# Substitutions in an antibody Fv designed against ZapA

The target was cell division protein ZapA from Pseudomonadota.

Target sequence: MEVKILDKEYLVACPHEAQDGLRKAAMHLDHKMREIRESGKVFGTEKIAVMAALNLTYELIEQSLSSSDTQKYVTEMNDKLDTILSNIK

Starting Fv (heavy chain HC and light chain LC, each numbered sequentially): VH: EVQLVESGGGLVQPGGSLRLSCVASGFTVSDDMMNWVRQAPGKGLEWLSYIDGDGGYTYYADSVKGRFTISRDNAKNSMYLQMNSLRAEDTAVYYCVRAKFKIYGPGFVYPADSWGQGTLVTVSS VL: DIVMTQSPLSLPVTPGEPASISCRSSQSLLLLGLQLLDWYLQKPGQSPQLLIYLASNRASGVPDRFSGSGSGTDFTLKISRVEAEDVGVYYCMQNRKYNTFGQGTRLEIK

Backbone model:
């Protein structure tokens, strides 16, 4: 199955019953990555992808945790991610 | 703590060239977006140009595109603006500005939290 | 291109009274759940300084009498009790797509 994200095609193996879910996920990721690129401040597919992944991970964790737990976890992730992103140019 | 010091301003004739410098202290510029902002006398602010941490990507306002070039030398903790084909309307105070990357909740921001004192460029006959 | 419009452009205020400055953008400033609108103050003879980022977050050292609000295309900066040191020009700036300042609002003590 092929999906298109930020104008690139990816071949992904998946069961037939998962194909609709994968297609929706690829569309959602593509939209977020395009929004980040549109800002004019994040360059390169790798950096855009890392920032999109952070956003999606934050949303996932927020659904699973209380507001105070979410704030603690986000603070910890921000500290680690600042280090990672300072190394991606 | 964090300081940005601009230099290289002065009086220049139309059509001339000038090179502005910004030296940073109290932080390592290689991680931050660095920017030039200008303000004509008695006028508002214009975000002129910026450059990313490793210098691979740049932005220019339409008013200066093709005439100005932003660059950085991370080993010297410095940023530059080469200004060519200067016009009277380029007369302004030029500020060096740091925008530090920051993760905030589900996204990110580049707050412009450090500004230099500015250097005056006057373009006149 | 995103156009930023401030109102009023001139704001005389009696000391101790509140002030409110409006900023409107030609397009939504929402990105990844954040409102990408900042406020700056340029005091007389000084460089601009950041007051508010992400529409509502005060920068370090900014007194709590300053507050920001708004979303989408409409944003407001409020000063609950204006002091003499608040005199200057206030700029909103969008950073959703590149960076664009509003025209500025000159706050003066009357």
């Amino acid at each position: 199955m092929e999906v298109k994200i930020l104008d690139k095609e990816y071949l992904v193996a998946c069961p037939h019953e998962a194909q609709d879910g994968l297609r929706k996920a690829a569309m959602h990721l593509d939209h977020k990555m395009r929004e980040i690129r549109e800002s004019g401040k994040v360059f390169g597919t790798e950096k855009i992808a890392v920032m999109a992944a952070l956003n999606l991970t934050y949303e996932l964790i927020e659904q699973s945790l209380s507001s105070s737990d979410t704030q603690k976890y986000v603070t910890e992730m921000n500290d680690k991610l600042d280090t990672i992103l300072s190394n991606i140019k | 703590e964090v300081q940005l010091v601009e230099s290289g301003g002065g009086l220049v004739q139309p059509g001339g060239s000038l090179r502005l410098s910004c030296v940073a202290s109290g932080f390592t510029v290689s991680d931050d977006m660095m920017n030039w902002v200008r303000q004509a006398p008695g006028k508002g602010l214009e975000w002129l140009s910026y450059i990313d941490g490793d210098g691979g990507y740049t932005y220019y306002a339409d008013s200066v595109k093709g005439r100005f070039t932003i660059s950085r030398d991370n080993a010297k903790n410095s940023m530059y603006l080469q200004m060519n084909s200067l016009r009277a309307e380029d007369t302004a105070v030029y500020y060096c500005v740091r925008a530090k990357f920051k993760i905030y909740g589900p996204g990110f921001v580049y707050p412009a939290d450090s500004w230099g004192q500015g250097t005056l460029v006057t373009v006149s006959s | 291109d995103i156009v930023m419009t401030q109102s009023p452009l001139s704001l005389p205020v009696t000391p101790g009274e509140p002030a409110s400055i409006s900023c409107r953008s030609s397009q939504s400033l929402l990105l990844l759940g954040l409102q990408l609108l900042d406020w700056y103050l340029q005091k007389p003879g000084q460089s601009p300084q950041l007051l508010i980022y992400l529409a509502s977050n005060r920068a370090s050292g900014v007194p709590d009498r300053f507050s920001g609000s708004g979303s989408g295309t409409d944003f407001t900066l409020k000063i609950s009790r204006v002091e003499a040191e608040d005199v200057g020009v206030y700029y909103c700036m969008q950073n959703r797509k590149y960076n664009t300042f509003g025209q500025g609002t000159r706050l003066e003590i009357k």

All structures and binding outcomes were computational estimates, and none was measured.

## Design 1

The starting Fv, the first template, received asparagine in place of LC Leu32, which lay against target Ile36 and Asn55. The model suggested that this left affinity lower than before. No reliable pose emerged, possibly because a polar amide suited the surface around Ile36 poorly.

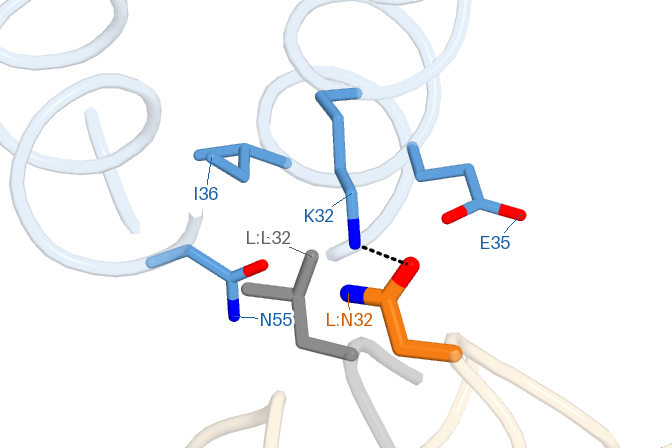
Asparagine in place of LC Leu32 near target Ile36 and Asn55, with the old side chain gray, the new one orange and target residues blue. Throughout, dashed lines are the polar contacts of just the one model drawn; only those that persist from model to model count as bonds in the text.

## Design 2

Serine went in place of HC Tyr50, phenylalanine in place of HC Tyr57 and LC Leu31, and leucine in place of HC Pro106. HC Tyr50 had hydrogen-bonded to the target Gly40 backbone, HC Tyr57 had touched Phe43, and LC Leu31 had touched Glu35. The proline had met target Tyr58 and hydrogen-bonded through its backbone to Asn55.

It seemed from the prediction that affinity fell sharply. The binder could not be placed with confidence, and no single substitution could be blamed.

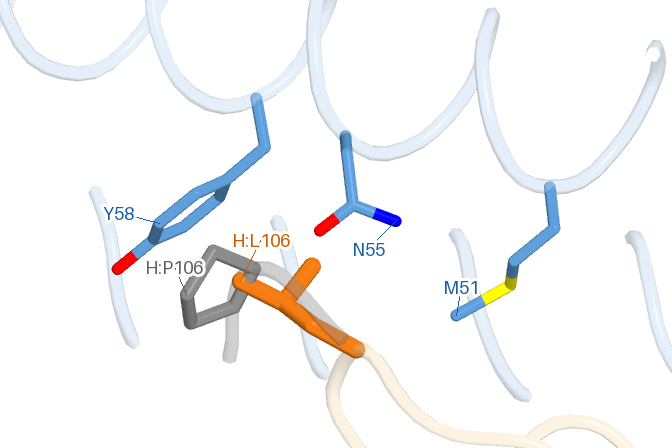
Leucine in place of HC Pro106, with target Met51, Asn55 and Tyr58.

## Design 3

This design had glutamate in place of HC Gly55, which lacked steady contacts, and valine in place of HC Tyr110, which rested on target Lys41. Carrying both, the binder was predicted to attach more firmly, and it became the template.

The valine still touched target Lys41, while the glutamate found no steady partner. HC Asp54 gained a salt bridge to target Lys47, HC Phe101 exchanged Met51 for Val42, and HC Phe108 exchanged Ile36 for Lys41. The smaller valine may have let its loop resettle, although neither substitution was tested alone.

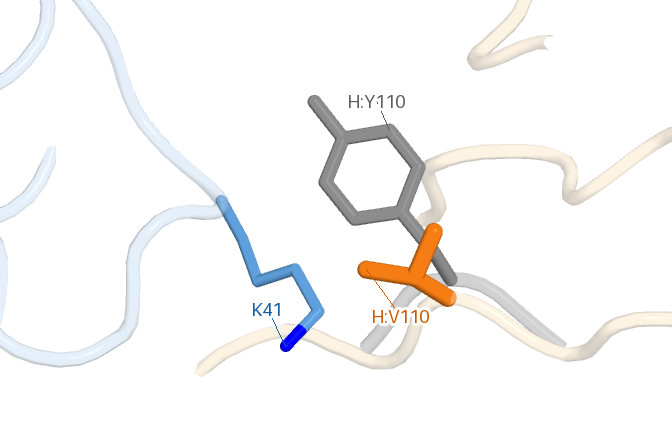
Valine in place of HC Tyr110, with target Lys41.

## Design 4

The substitutions were phenylalanine in place of HC Tyr57, valine in place of HC Pro106, methionine in place of HC Gly107 and leucine in place of LC Lys97. The tyrosine had touched target Phe43, and the proline Asn55 and Tyr58. The glycine had grazed target Met51, and the lysine Glu38 and Ser39.

Together they were expected to lower affinity greatly. The pose was uncertain, perhaps because replacing both proline and glycine reshaped CDR-H3.

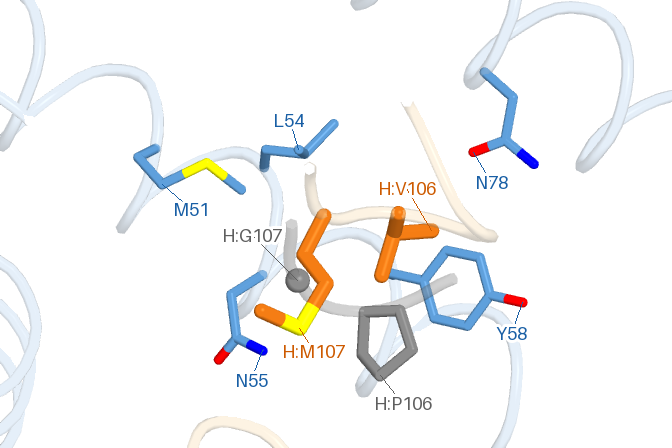
Valine in place of HC Pro106 and methionine in place of HC Gly107, overlaid on the template's pose near target Met51, Asn55 and Tyr58.

## Design 5

Phenylalanine in place of HC Tyr50 removed the hydroxyl from a residue hydrogen-bonded to target Gly40. The model suggested that affinity stayed about where it was, and the template was retained.

The ring now met target Phe43 and HC Asp54 lay against Lys47, but LC Asn95 lost its backbone hydrogen bond to Lys41. New packing probably offset the lost polar contacts.

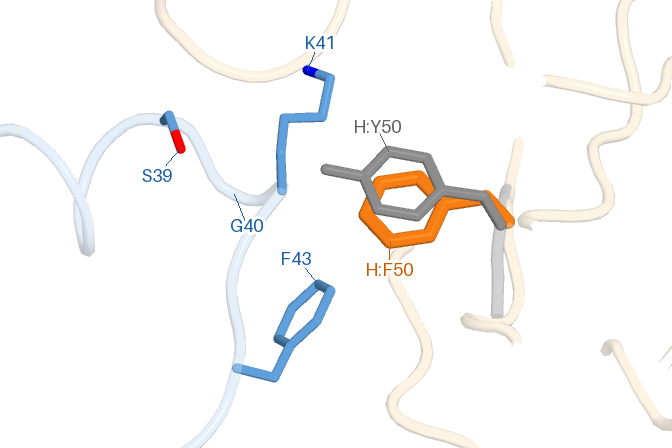
Phenylalanine in place of HC Tyr50, with target Gly40, Lys41 and Phe43.

## Design 6

Tryptophan went in place of HC Pro106, the partner of target Asn55 and Tyr58. Predicted affinity appeared lower. Both interactions survived, so the contacts did not explain the decline. Proline's compact, rigid ring may have held the loop in a favorable shape.

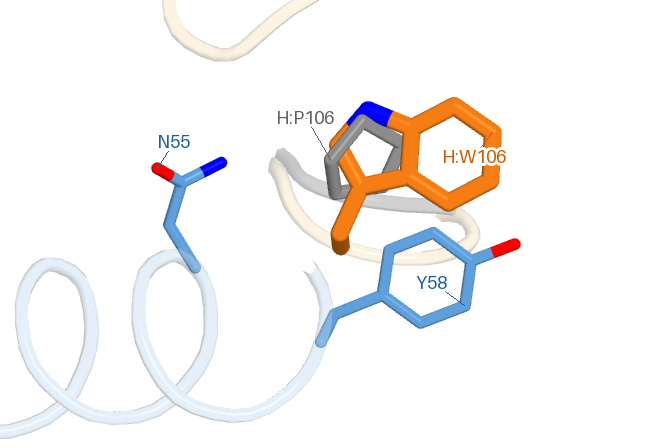
Tryptophan in place of HC Pro106, with target Asn55 and Tyr58.

## Design 7

Arginine went in place of HC Val110, which touched target Lys41, and isoleucine in place of LC Leu32, which touched target Lys32, Ile36 and Asn55. Carrying these, the binder was predicted to attach far less firmly. No dependable pose was found. Repulsion between arginine and target Lys41, or isoleucine's different branching, could have contributed.

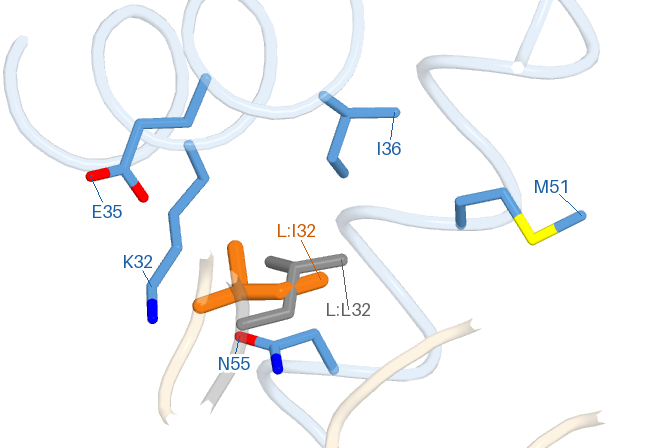
Isoleucine in place of LC Leu32, with target Lys32, Ile36 and Asn55.

## Design 8

Glycine went in place of HC Pro106, beside target Asn55 and Tyr58, and valine in place of HC Gly107, which skimmed Met51. The pair was expected to lower affinity.

The valine settled against target Met51, but the new glycine kept only faint contacts and lost the hydrogen bond to Asn55. HC Phe101 left target Val42, LC Arg96 switched its salt bridge from Glu35 to Glu38, and LC Lys97 gained contact with Glu38. A looser loop may have outweighed the added packing.

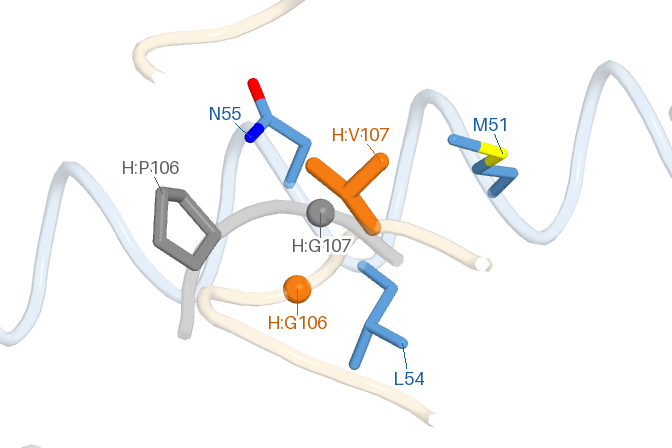
Glycine in place of HC Pro106 and valine in place of HC Gly107, with the template overlaid on the new pose near target Met51, Leu54 and Asn55.

## Design 9

Leucine went in place of HC Gly105, which only brushed target Tyr58. The model suggested that this left affinity higher than before, and the design became the template. The leucine nestled against target Leu54 and Tyr58, probably burying a hydrophobic helix surface that glycine had left exposed.

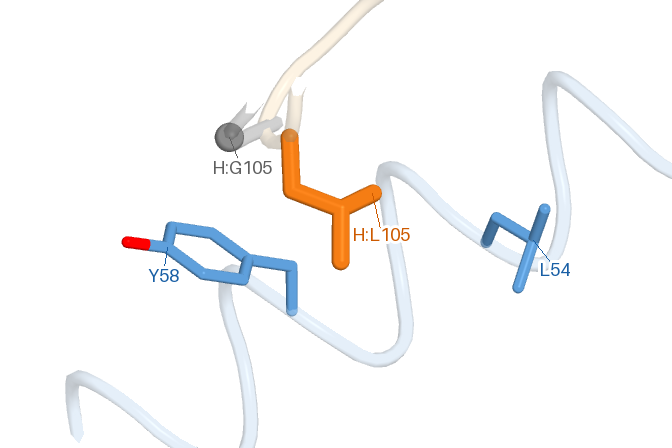
Leucine in place of HC Gly105, with target Leu54 and Tyr58.

## Design 10

Phenylalanine went in place of LC Leu32, which now touched target Lys32, Ile36, Met51 and Asn55. It seemed that this left predicted affinity lower. The ring lost target Met51 but kept the other partners. Considered alongside asparagine and isoleucine, this suggested that the site depended on leucine's shape as well as its hydrophobicity.

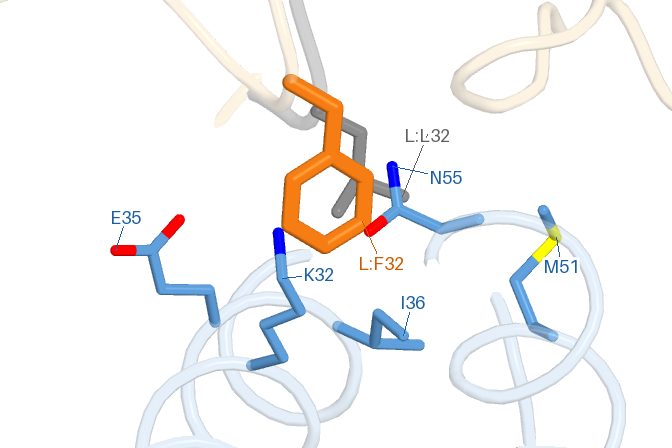
Phenylalanine in place of LC Leu32, with target Lys32, Ile36, Met51 and Asn55.

## Design 11

This design had glutamine in place of HC Pro106 and LC Lys97, asparagine in place of HC Gly107 and lysine in place of LC Leu31. The proline had engaged target Asn55 and Tyr58, and the leucine Glu35. The glycine had lightly touched target Met51, and the original lysine Glu38 and Ser39.

So altered, the binder was predicted to attach much less firmly. Its placement was unresolved. Polar groups at the CDR-H3 tip may have matched the largely nonpolar helix face poorly, but their effect was not isolated.

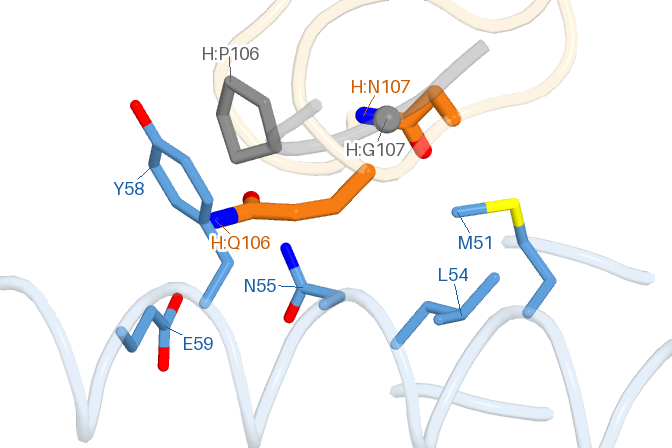
Glutamine in place of HC Pro106 and asparagine in place of HC Gly107, overlaid on the template's pose near target Met51, Asn55 and Tyr58.

## Design 12

Glutamate went in place of HC Tyr57, which touched target Phe43, and tryptophan in place of HC Phe108, which touched Lys41, Val42 and Met51. Isoleucine in place of HC Pro111 and histidine in place of LC Leu36 altered positions without steady contacts. The set was expected to raise affinity, and it entered the template.

The tryptophan kept the earlier contacts and also reached target Ile36 and Ser39. The glutamate still met target Phe43, while the isoleucine and histidine had no steady partners. HC Asp54 gained packing with target Lys47, and HC Met33 left Lys41. Fuller coverage by the larger ring was a plausible but unisolated cause.

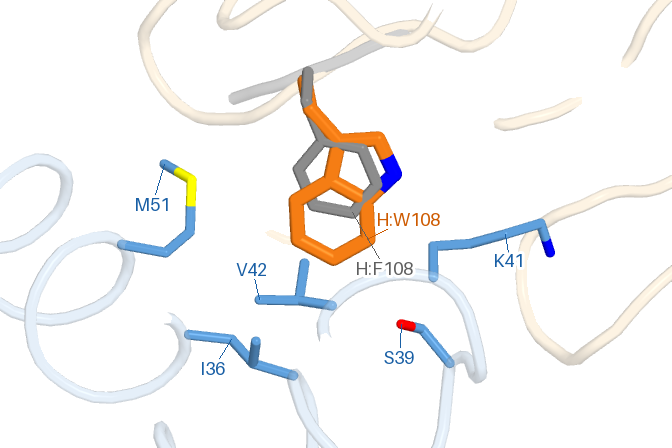
Tryptophan in place of HC Phe108, with the previous template overlaid on the new pose near target Ile36, Ser39, Lys41, Val42 and Met51.

## Design 13

Glutamate went in place of HC Asp54 and HC Lys102, which formed salt bridges with target Lys47 and Asp82, respectively. Alanine went in place of HC Phe101, beside target Lys41 and Val42, and glutamine in place of HC Pro106, beside Asn55 and Tyr58. The model suggested that affinity ended far lower than before.

The bridge to target Lys47 survived, but HC positions 101 and 102 disengaged, and the glutamine kept only Tyr58. HC Ile103 left target Leu54, HC Trp108 traded Ile36 and Ser39 for Lys47, and HC Met33 regained Lys41. Lost aromatic packing, the charge reversal near target Asp82 and the missing proline could each have contributed.

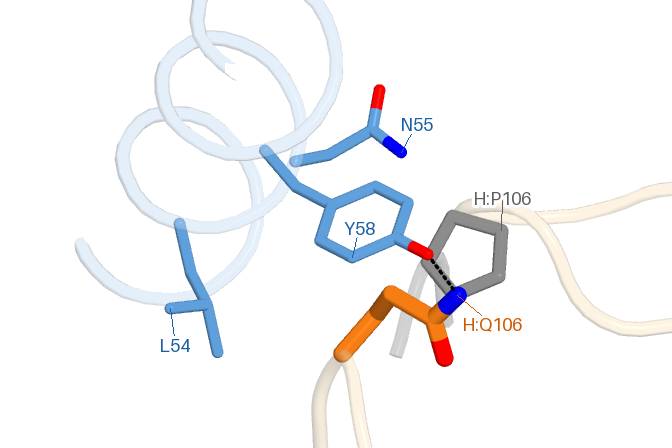
Glutamine in place of HC Pro106, with target Leu54, Asn55 and Tyr58.

## Design 14

Tyrosine went in place of HC Phe101, which touched target Lys41 and Val42, and proline in place of LC Leu31, which touched Glu35. Predicted affinity appeared much lower.

The tyrosine kept its partners, but the proline only grazed target Glu35. Despite a new salt bridge from LC Lys97 to target Glu38, packing was lost between HC Asp54 and Lys47, HC Ile103 and Leu54, and HC Trp108 and Lys41. The added hydroxyl or a constrained CDR-L1 may have shifted the interface.

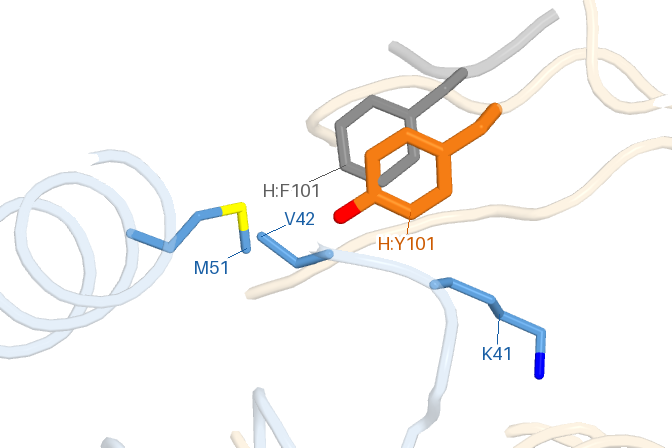
Tyrosine in place of HC Phe101, with target Lys41, Val42 and Met51.

## Design 15

Tyrosine in place of HC Glu57 restored the original residue beside target Phe43. Carrying it, the binder was predicted to attach about as firmly, and the template stayed unchanged. The contact persisted, suggesting that this position tolerated either side chain and contributed little to the gain in design 12.

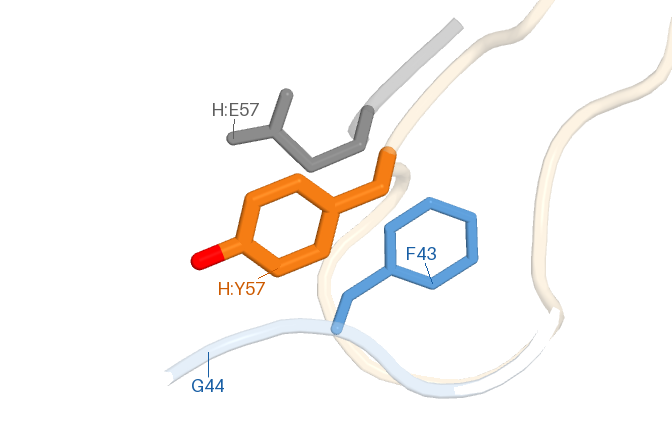
Tyrosine in place of HC Glu57, with target Phe43 and Gly44.

## Final design and target preferences

Design 12 was the best overall, with far higher predicted affinity than the starting Fv and a moderately confident interface. It carried HC Glu55, Glu57, Leu105, Trp108, Val110 and Ile111, together with LC His36.

Final sequence: VH: EVQLVESGGGLVQPGGSLRLSCVASGFTVSDDMMNWVRQAPGKGLEWLSYIDGDEGETYYADSVKGRFTISRDNAKNSMYLQMNSLRAEDTAVYYCVRAKFKIYLPGWVVIADSWGQGTLVTVSS VL: DIVMTQSPLSLPVTPGEPASISCRSSQSLLLLGLQHLDWYLQKPGQSPQLLIYLASNRASGVPDRFSGSGSGTDFTLKISRVEAEDVGVYYCMQNRKYNTFGQGTRLEIK

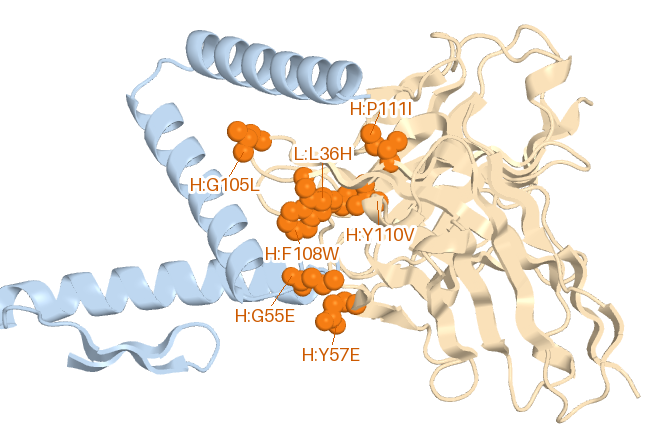
The final complex, with the target pale blue, the binder pale orange and side chains differing from the start as orange spheres.

The predictions favored hydrophobic CDR-H3 side chains against the target's helices and the loop around Lys41. Leucine at HC 105, over target Leu54 and Tyr58, was the only substitution to raise predicted affinity alone. The favored arrangement also had HC Ile103 on target Leu54, HC Phe101 and Trp108 at Lys41 and Val42, and the compact HC Val110 at Lys41. HC Pro106 and LC Leu32, both beside target Asn55, were best retained, since every design replacing either lost predicted affinity.

Complementary polar groups accompanied this core. HC Asp54 and, in the final model, HC Glu55 paired with target Lys47, HC Lys102 with Asp82, and LC Arg96 with Glu35. LC Asn95, Tyr98 and Asn99 hydrogen-bonded to the target stretch from Ser39 to Lys41. HC 50 accepted tyrosine or phenylalanine, and HC 57 tyrosine or glutamate.

On the weaker evidence of combined substitutions, the predictions disfavored replacing HC Phe101, HC Gly107 or LC Leu31, and placing like charges opposite target Lys41 or Asp82.